# Editing a minibinder against a Rhodococcus MarR-type protein

Our target is an HTH marR-type domain-containing protein from Rhodococcus, possibly just one domain of it.

The target sequence: MSPLFPVDGFRVLDSMLTNARRVSRELNTILAEIGLREDSWRTLLALEARPGMLMSDIAEALTVSNATVTRLVNDLVDEGSVYRKPGPDDGRSIVVHLSRQGRQRLARANALIEGRLDFTPIAPSFHTLSR

Our starting binder, 73 residues long: DRSERIRFYLRQAFRSHQLIQALLDIRRRRARAAAAASDDGEEEAAAAEREFEREIREVNQRFYDALEQVLSQ

Predicted complex (target, then binder):
């Protein structure tokens, strides 16, 4: 059995994609308990790190379309987790902010993830050796 | 279209990388909170930060090295 001498970049990316999909399925199961999905959770994370993001900033941060962001933000507004405000450019733009309810929901989500998610598929190899 | 499939593939790789980074940050936050509750809080918080930095550096190195190789063919 000969080792694969050069590591193909596609093989590395495929492995990352496969592992991310596994953890994403489990993540969405955990988040469903509090009525969230992965991209909604990631939106809340982004807003926590940077108050007052443009819709386009959110799209860029999540690497999704503007249409997807519109749907995500509408859902989060309907739930009371985020709200829209006129931007600093005399209201020509709209910025999105995390509400107090959204902060509480994000904190619950993060606690559930840390307590329940199996991080093995995305851990560097030294984490799998800690057993 | 083949070009569109490759762009979609790379977009998914970036999204997966972003998810991995977010999840590692969650683990870091838990470690920081646990350290803050202990008598050795500052030392444990510093150790948690060093571990996070090693993890994220390794993940980033693997991702960007692979991406560069794919883009250079």
């Amino acid at each position: 059995m000969s080792p694969l001498f050069p590591v193909d970049g596609f093989r590395v990316l495929d492995s990352m994609l496969t592992n991310a999909r596994r953890v994403s399925r489990e993540l969405n199961t955990i988040l469903a308990e509090i009525g969230l999905r992965e991209d909604s959770w990631r939106t809340l994370l982004a807003l926590e790190a940077r108050p007052g993001m443009l819709m386009s900033d959110i799209a860029e941060a999540l690497t999704v379309s503007n249409a997807t962001v519109t749907r995500l933000v509408n859902d989060l507004v309907d739930e009371g987790s985020v709200y829209r405000k006129p931007g600093p450019d005399d209201g020509r733009s709209i910025v999105v902010h995390l509400s107090r309810q959204g902060r509480q929901r994000l904190a619950r989500a993060n606690a559930l993830i840390e307590g329940r998610l199996d991080f093995t598929p995305i851990a560097p190899s030294f984490h799998t050796l800690s057993r | 279209d083949r070009s569109e499939r490759i762009r979609f593939y790379l977009r998914q790789a970036f999204r997966s990388h972003q998810l991995i980074q977010a999840l590692l940050d969650i683990r870091r936050r838990r470690a920081r909170a646990a350290a803050a509750a202990s008598d050795d809080g500052e030392e444990e918080a510093a150790a948690a930060e060093r571990e996070f930095e090693r993890e994220i550096r390794e993940v980033n190195q693997r991702f960007y090295d692979a991406l560069e190789q794919v883009l250079s063919q």

The site is largely helical. It runs from a greasy stretch around target Phe10, Leu13 and Leu17, past the polar Asp39, Arg42 and Thr63, to a hydrophobic patch around Trp41 and Ile122, bordered by glutamates. The binder's first helix spans this surface, and its second lies alongside.

Every structure and every effect on binding here is computed, not measured. In each round a script edits the binder that leads so far, the reference, and we keep the edits only if the variant does better.

## Round 1: leucine in place of Ala13, tyrosine in place of Arg29, leucine in place of Glu55

Predicted affinity decreases sharply, and the variant has no reliable pose. In the reference, Ala13 grazes target Leu17, Arg29 forms a salt bridge with target Glu48, and Glu55 rests on target Pro124 and His127. Losing that bridge may matter, but we cannot separate the edits.

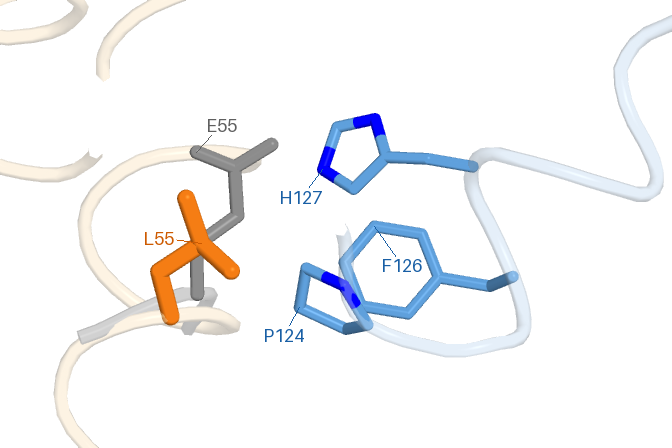
Leucine (new, orange) in place of Glu55 (old, gray), overlaid on the reference pose near target Pro124 and His127 (blue). Throughout, dashed lines are the polar contacts of just the one model drawn; the text follows the consensus of the predictions, so the two can differ.

## Round 2: glutamine in place of Leu19, glutamine in place of Glu51

This pair comes out far behind in the prediction, with no dependable placement. Leu19, on the first helix, normally packs against target Ser24 and Glu38, while Glu51, on the second, touches target His127. Perhaps position 19 needs leucine's hydrophobic bulk despite its polar neighbours.

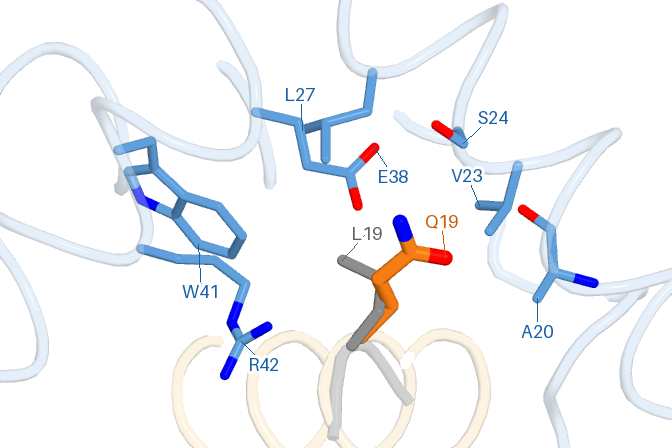
Glutamine in place of Leu19, overlaid on the reference pose near target Ser24 and Glu38.

## Round 3: glutamate in place of Gln18, leucine in place of Ile26, tryptophan in place of Arg27

The modelled interaction gets much weaker, and its geometry is uncertain. Gln18 had hydrogen-bonded to target Arg42, Thr63 and the Ala61 backbone; glutamate lacks its hydrogen-donating amide. Ile26 had fitted against target Trp41 and Ile113, and Arg27 against Phe119, so altered shapes could also contribute.

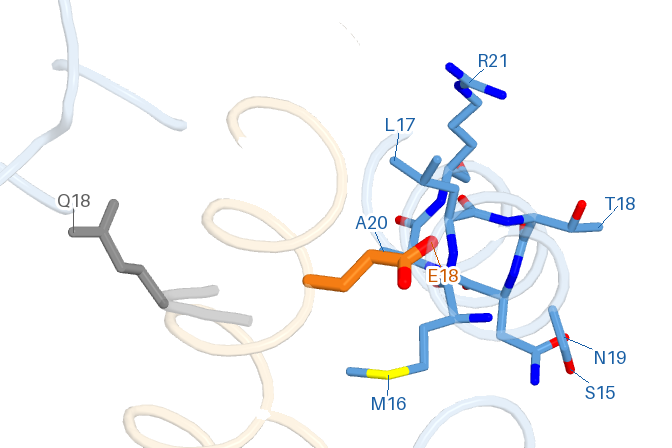
Glutamate in place of Gln18, overlaid on the reference pose, with target Ser15 through Arg21.

## Round 4: serine in place of Arg11, asparagine in place of Gln69

Predicted affinity is essentially unchanged, so the reference stays. Ser11 only brushes target Thr63, which arginine packed against, while Asn69 keeps the hydrogen bond to the target's Gly9 backbone. Neither long side chain seems essential.

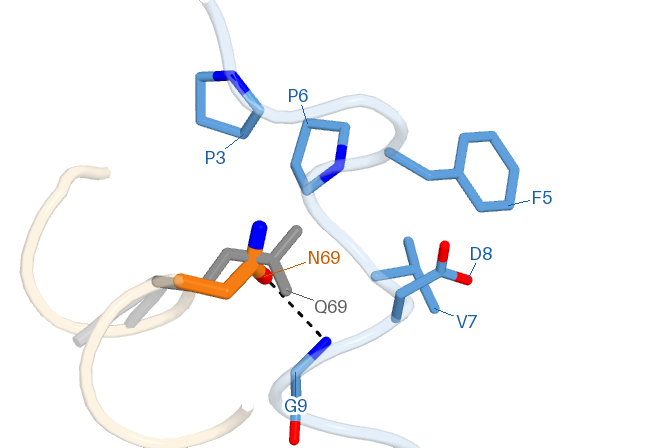
Asparagine in place of Gln69, near target Asp8 and Gly9.

## Round 5: asparagine in place of Ser16, tryptophan in place of Gln18, methionine in place of Glu55

The variant falls behind in the prediction. Asn16 packs more closely on target Ala20, but Met55 loses hold of target Pro124 and His127. Trp18 reaches target Leu45 and keeps the Ala61 bond, yet gives up hydrogen bonds to Arg42 and Thr63. Extra bulk may be a poor exchange for that network.

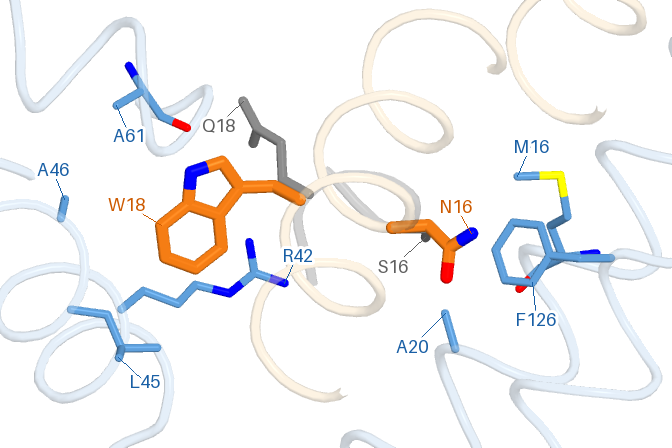
Tryptophan in place of Gln18 and asparagine in place of Ser16, with target Ala20, Arg42, Leu45 and Ala61.

## Round 6: phenylalanine in place of Tyr9, alanine in place of Ser16

Predicted affinity increases, and both edits enter the reference. Each removes a hydroxyl from the first helix. Phe9 gives up tyrosine's hydrogen bonds to target Asp14 and the Phe10 backbone, but still packs on Phe10, Leu13 and Leu17. Ala16 settles against target Leu17, which serine hardly reached. This greasy stretch plausibly prefers nonpolar partners, though neither edit is tested alone.

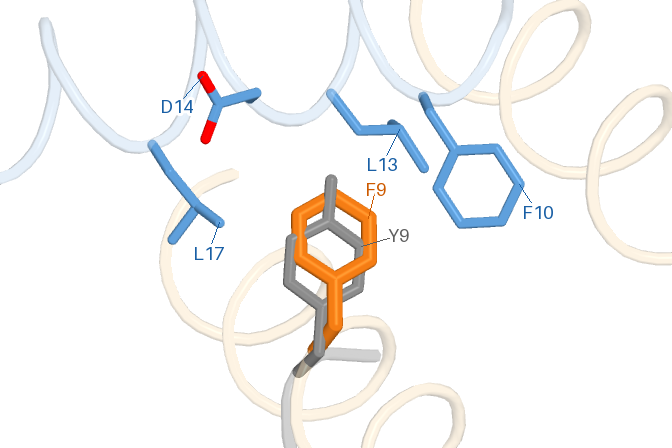
Phenylalanine in place of Tyr9, among target Phe10, Leu13, Asp14 and Leu17.

## Round 7: asparagine in place of Arg15, methionine in place of Phe63, threonine in place of Gln69

Here the modelled interaction weakens greatly, leaving no trustworthy pose. Arg15 had paired with target Asp39 and bonded to the Leu62 backbone; asparagine is short and uncharged. Phe63's ring had covered target Leu13 and Met16, and Gln69 had bonded to target Gly9. Any of these could be missed.

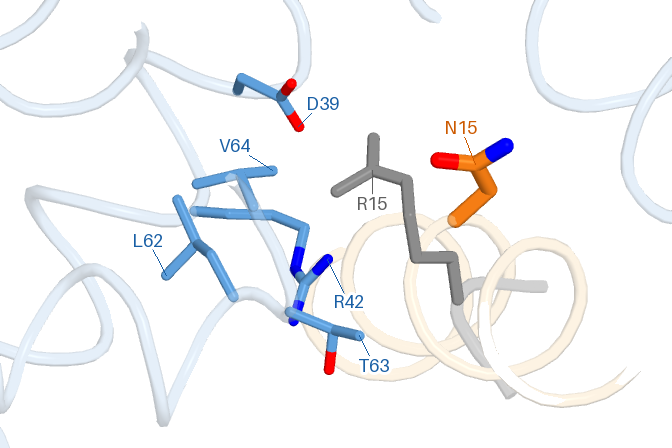
Asparagine in place of Arg15, overlaid on the reference pose near target Asp39 and Leu62.

## Round 8: methionine in place of Leu24, tyrosine in place of Ile26, phenylalanine in place of Arg27

We see a large decrease in predicted affinity. Met24 shifts from target Ile122 to Phe119, and Phe27 adds target Phe126. Tyr26 gains a hydrogen bond to target Glu114 but loses isoleucine's packing on Trp41. Further along, binder Arg15 loses its backbone partner, so the new contacts may come at the cost of the helix's overall fit.

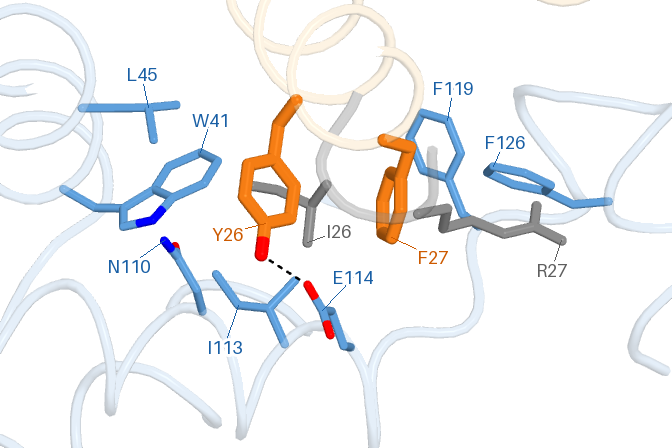
Tyrosine in place of Ile26 and phenylalanine in place of Arg27, with target Trp41, Glu114, Phe119 and Phe126.

## Round 9: leucine in place of Phe9, arginine in place of Gln12, valine in place of Leu67

The prediction comes out about level, and nothing is kept. Leu9 retains only target Phe10. Arg12 still packs on target Leu17 but approaches the like-charged Arg21, and Val67, like leucine, skims target Leu13. The contacts do not explain why this costs so little.

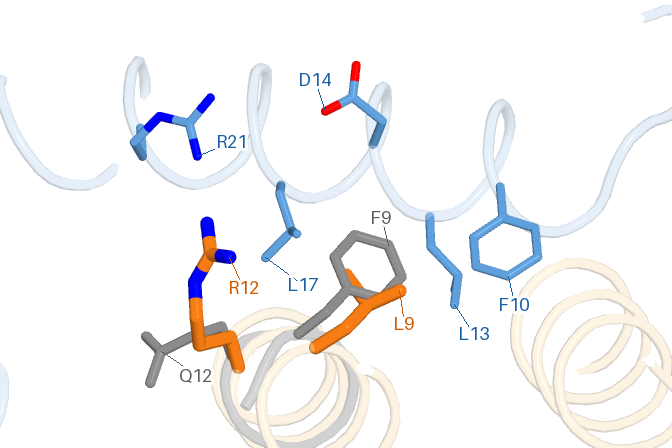
Leucine in place of Phe9 and arginine in place of Gln12, with target Phe10, Leu17 and Arg21.

## Round 10: lysine in place of Arg15, arginine in place of Phe52, methionine in place of Leu67

This variant lands far behind in the prediction and cannot be placed confidently. Lysine keeps the charge that paired with target Asp39, but lacks arginine's broad hydrogen-bonding tip. Leu67 had little target contact and Phe52 nothing steady, so those edits might act through the binder's own fold.

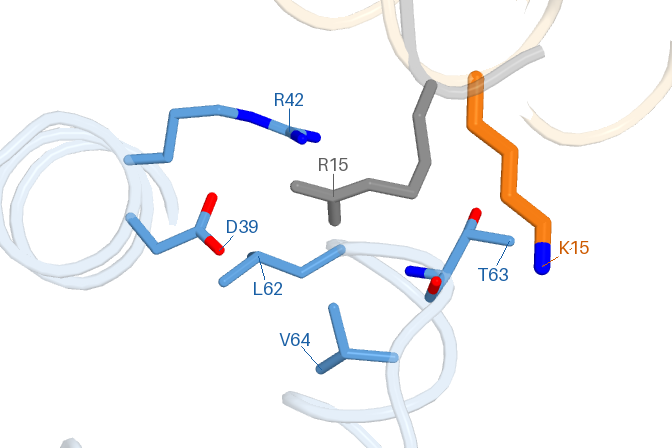
Lysine in place of Arg15, overlaid on the reference pose near target Asp39 and Leu62.

## Round 11: isoleucine in place of Leu24, tyrosine in place of Arg30

Predicted affinity decreases steeply, with the pose unresolved. Leu24 had packed on target Ile122, and isoleucine branches closer to the backbone. Tyrosine cannot reproduce Arg30's salt bridge with target Glu114. Either shape or charge could be responsible.

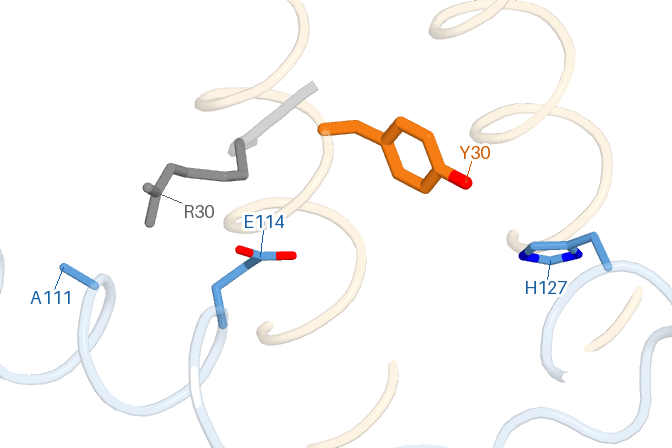
Tyrosine in place of Arg30, overlaid on the reference pose near target Glu114.

## Round 12: phenylalanine in place of Leu23, methionine in place of Ala66

The modelled interaction becomes far weaker, and no convincing pose emerges. Leu23 had nestled among target Val23, Leu27, Trp41, Leu117 and Ile122. Ala66, on the second helix, had sat against target Gly9, Val12 and Leu13. Both replacements are larger, which suggests crowding.

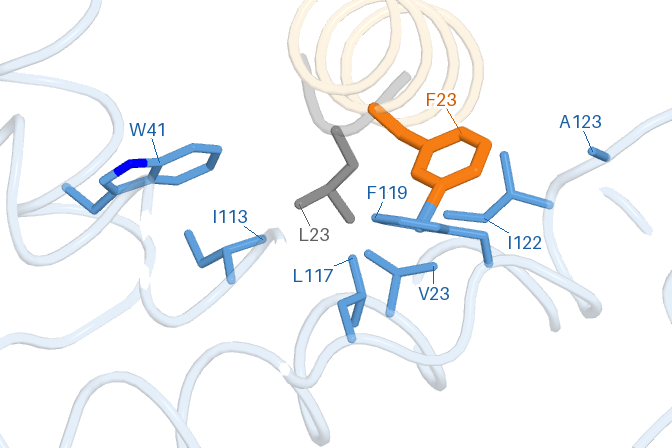
Phenylalanine in place of Leu23, with target Val23, Trp41, Leu117 and Ile122.

## Round 13: tyrosine in place of Arg15, leucine in place of Ile20

The pair comes out behind in the prediction. Tyr15 hydrogen-bonds to target Ser24 and Glu38, abandoning Asp39 and Leu62. Leu20 keeps target Ile122 but loses Met16 and Ala20. The new bonds apparently do not make up for these losses.

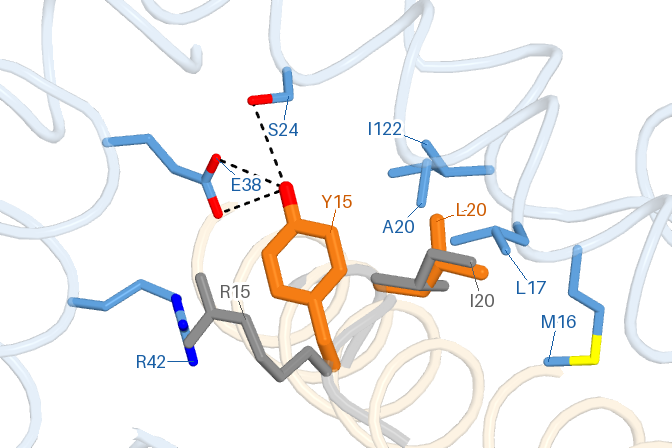
Tyrosine in place of Arg15 and leucine in place of Ile20, with target Met16, Ser24, Glu38 and Ile122.

## Round 14: tyrosine in place of Ala16, alanine in place of Leu67

Predicted affinity decreases. Tyr16 leaves target Leu17 for Met16, Asn19 and Ala20, hydrogen-bonding to Asn19, while position 67 still only grazes target Leu13. Binder Ile20 slips off target Met16 and Ile122, perhaps because the ring displaces neighbouring packing.

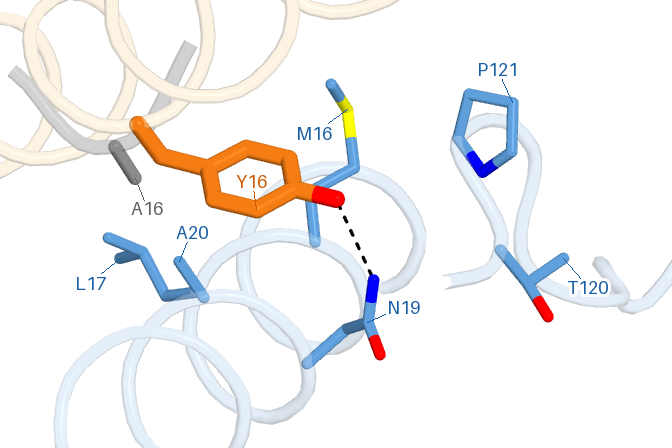
Tyrosine in place of Ala16, near target Met16, Leu17, Asn19 and Ala20.

## Round 15: phenylalanine in place of Ala13, histidine in place of Arg30, isoleucine in place of Gln69

The modelled interaction gets considerably weaker. Phe13 keeps target Leu13 but loses Leu17. His30 touches target Glu114 without the salt bridge, and Ile69 touches target Gly9 without the hydrogen bond. Proximity alone may not replace those polar links.

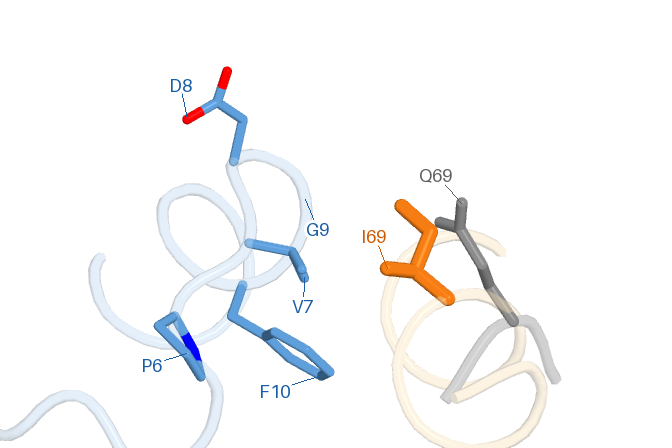
Isoleucine in place of Gln69, near target Gly9 and Phe10.

## Round 16: alanine in place of Leu19, isoleucine in place of Arg62

The variant trails badly in the prediction, without a settled pose. Alanine probably leaves a gap where Leu19 met target Ser24 and Glu38. Arg62, on the second helix, had packed on target Val12, and its replacement could share the blame.

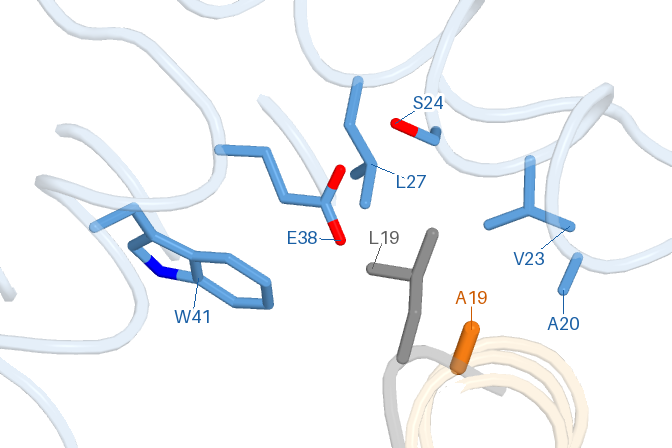
Alanine in place of Leu19, overlaid on the reference pose near target Ser24 and Glu38.

## Round 17: lysine in place of Ala33, valine in place of Leu67, aspartate in place of Gln69

The modelled interaction gets stronger, and all three edits join the reference. Ala33 had no steady contact, but Lys33 reaches a salt bridge with target Glu114. Val67 now packs on target Leu13, which it only skimmed in round 9. Asp69 keeps the bond to target Gly9, despite the like-charged Asp8 nearby. The new bridge is a plausible contributor, though it is never isolated.

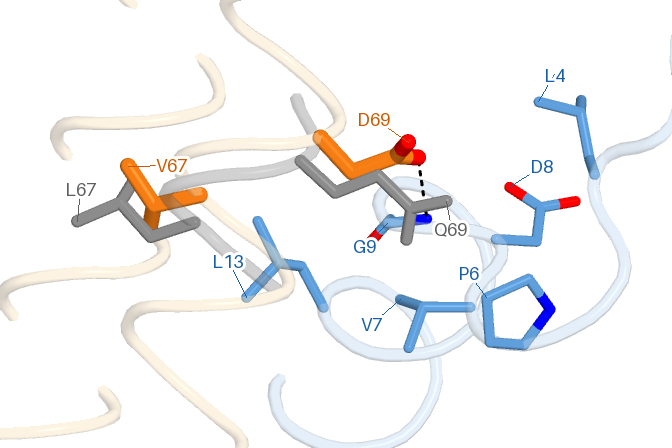
Aspartate in place of Gln69 and valine in place of Leu67, with target Asp8, Gly9 and Leu13.

## Round 18: histidine in place of Ala66, tryptophan in place of Asp69

Predicted affinity decreases drastically, and the pose is in doubt. Both original side chains are small and lie against target Gly9, with Asp69 bonding to its backbone. Two rings may simply not fit there.

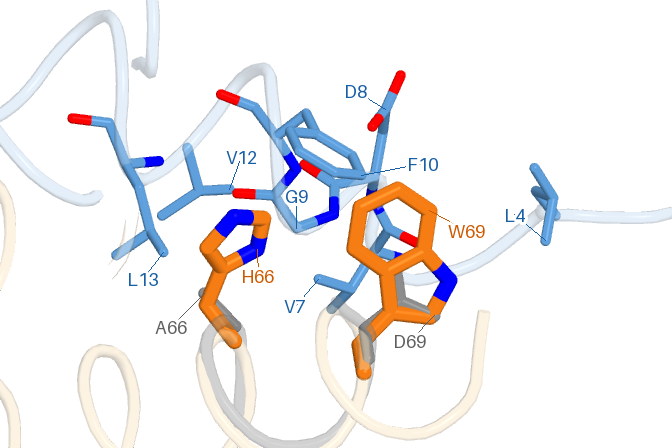
Tryptophan in place of Asp69 and histidine in place of Ala66, overlaid on the reference pose near target Gly9, Val12 and Leu13.

## What this target wants

The best design is that of round 17, carrying Phe9, Ala16, Lys33, Val67 and Asp69. It comes out ahead of the start in the prediction, with a confidently modelled interface.

Its sequence: DRSERIRFFLRQAFRAHQLIQALLDIRRRRARKAAAASDDGEEEAAAAEREFEREIREVNQRFYDAVEDVLSQ

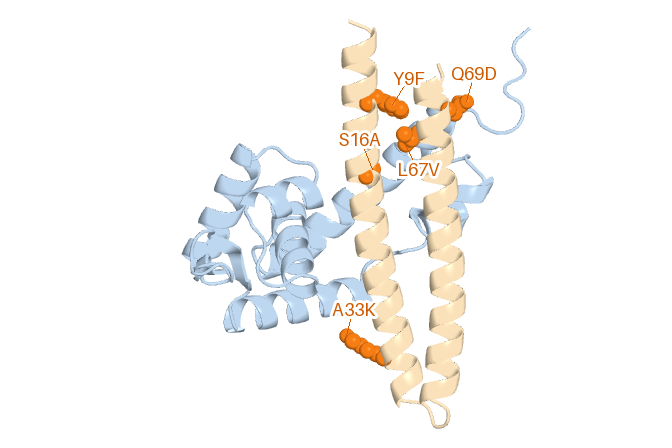
The final complex, target pale blue and binder pale orange, with side chains changed from the start as orange spheres.

Since edits always come in groups, advice on single positions is inference. The predictions favor nonpolar packing on the target's Phe10–Leu17 stretch, supplied by binder Phe9 and Phe63, with small alanines at 13, 16 and 66. They favor keeping the aliphatic Leu19, Ile20, Leu23, Leu24 and Ile26, which follow the surface to target Trp41 and Ile122.

For polar contacts, they favor binder Arg15 facing target Asp39, Gln18 bonding to target Arg42 and Thr63, and positive charges at 29, 30 and 33 beside target Glu48 and Glu114. Binder position 69 accepts glutamine, asparagine or aspartate, each bonding to the target's Gly9 backbone.

What they disfavor is enlarging the closely packed alanines, swapping the central aliphatic residues for rings, and giving up the salt bridges, even when new contacts appear in exchange.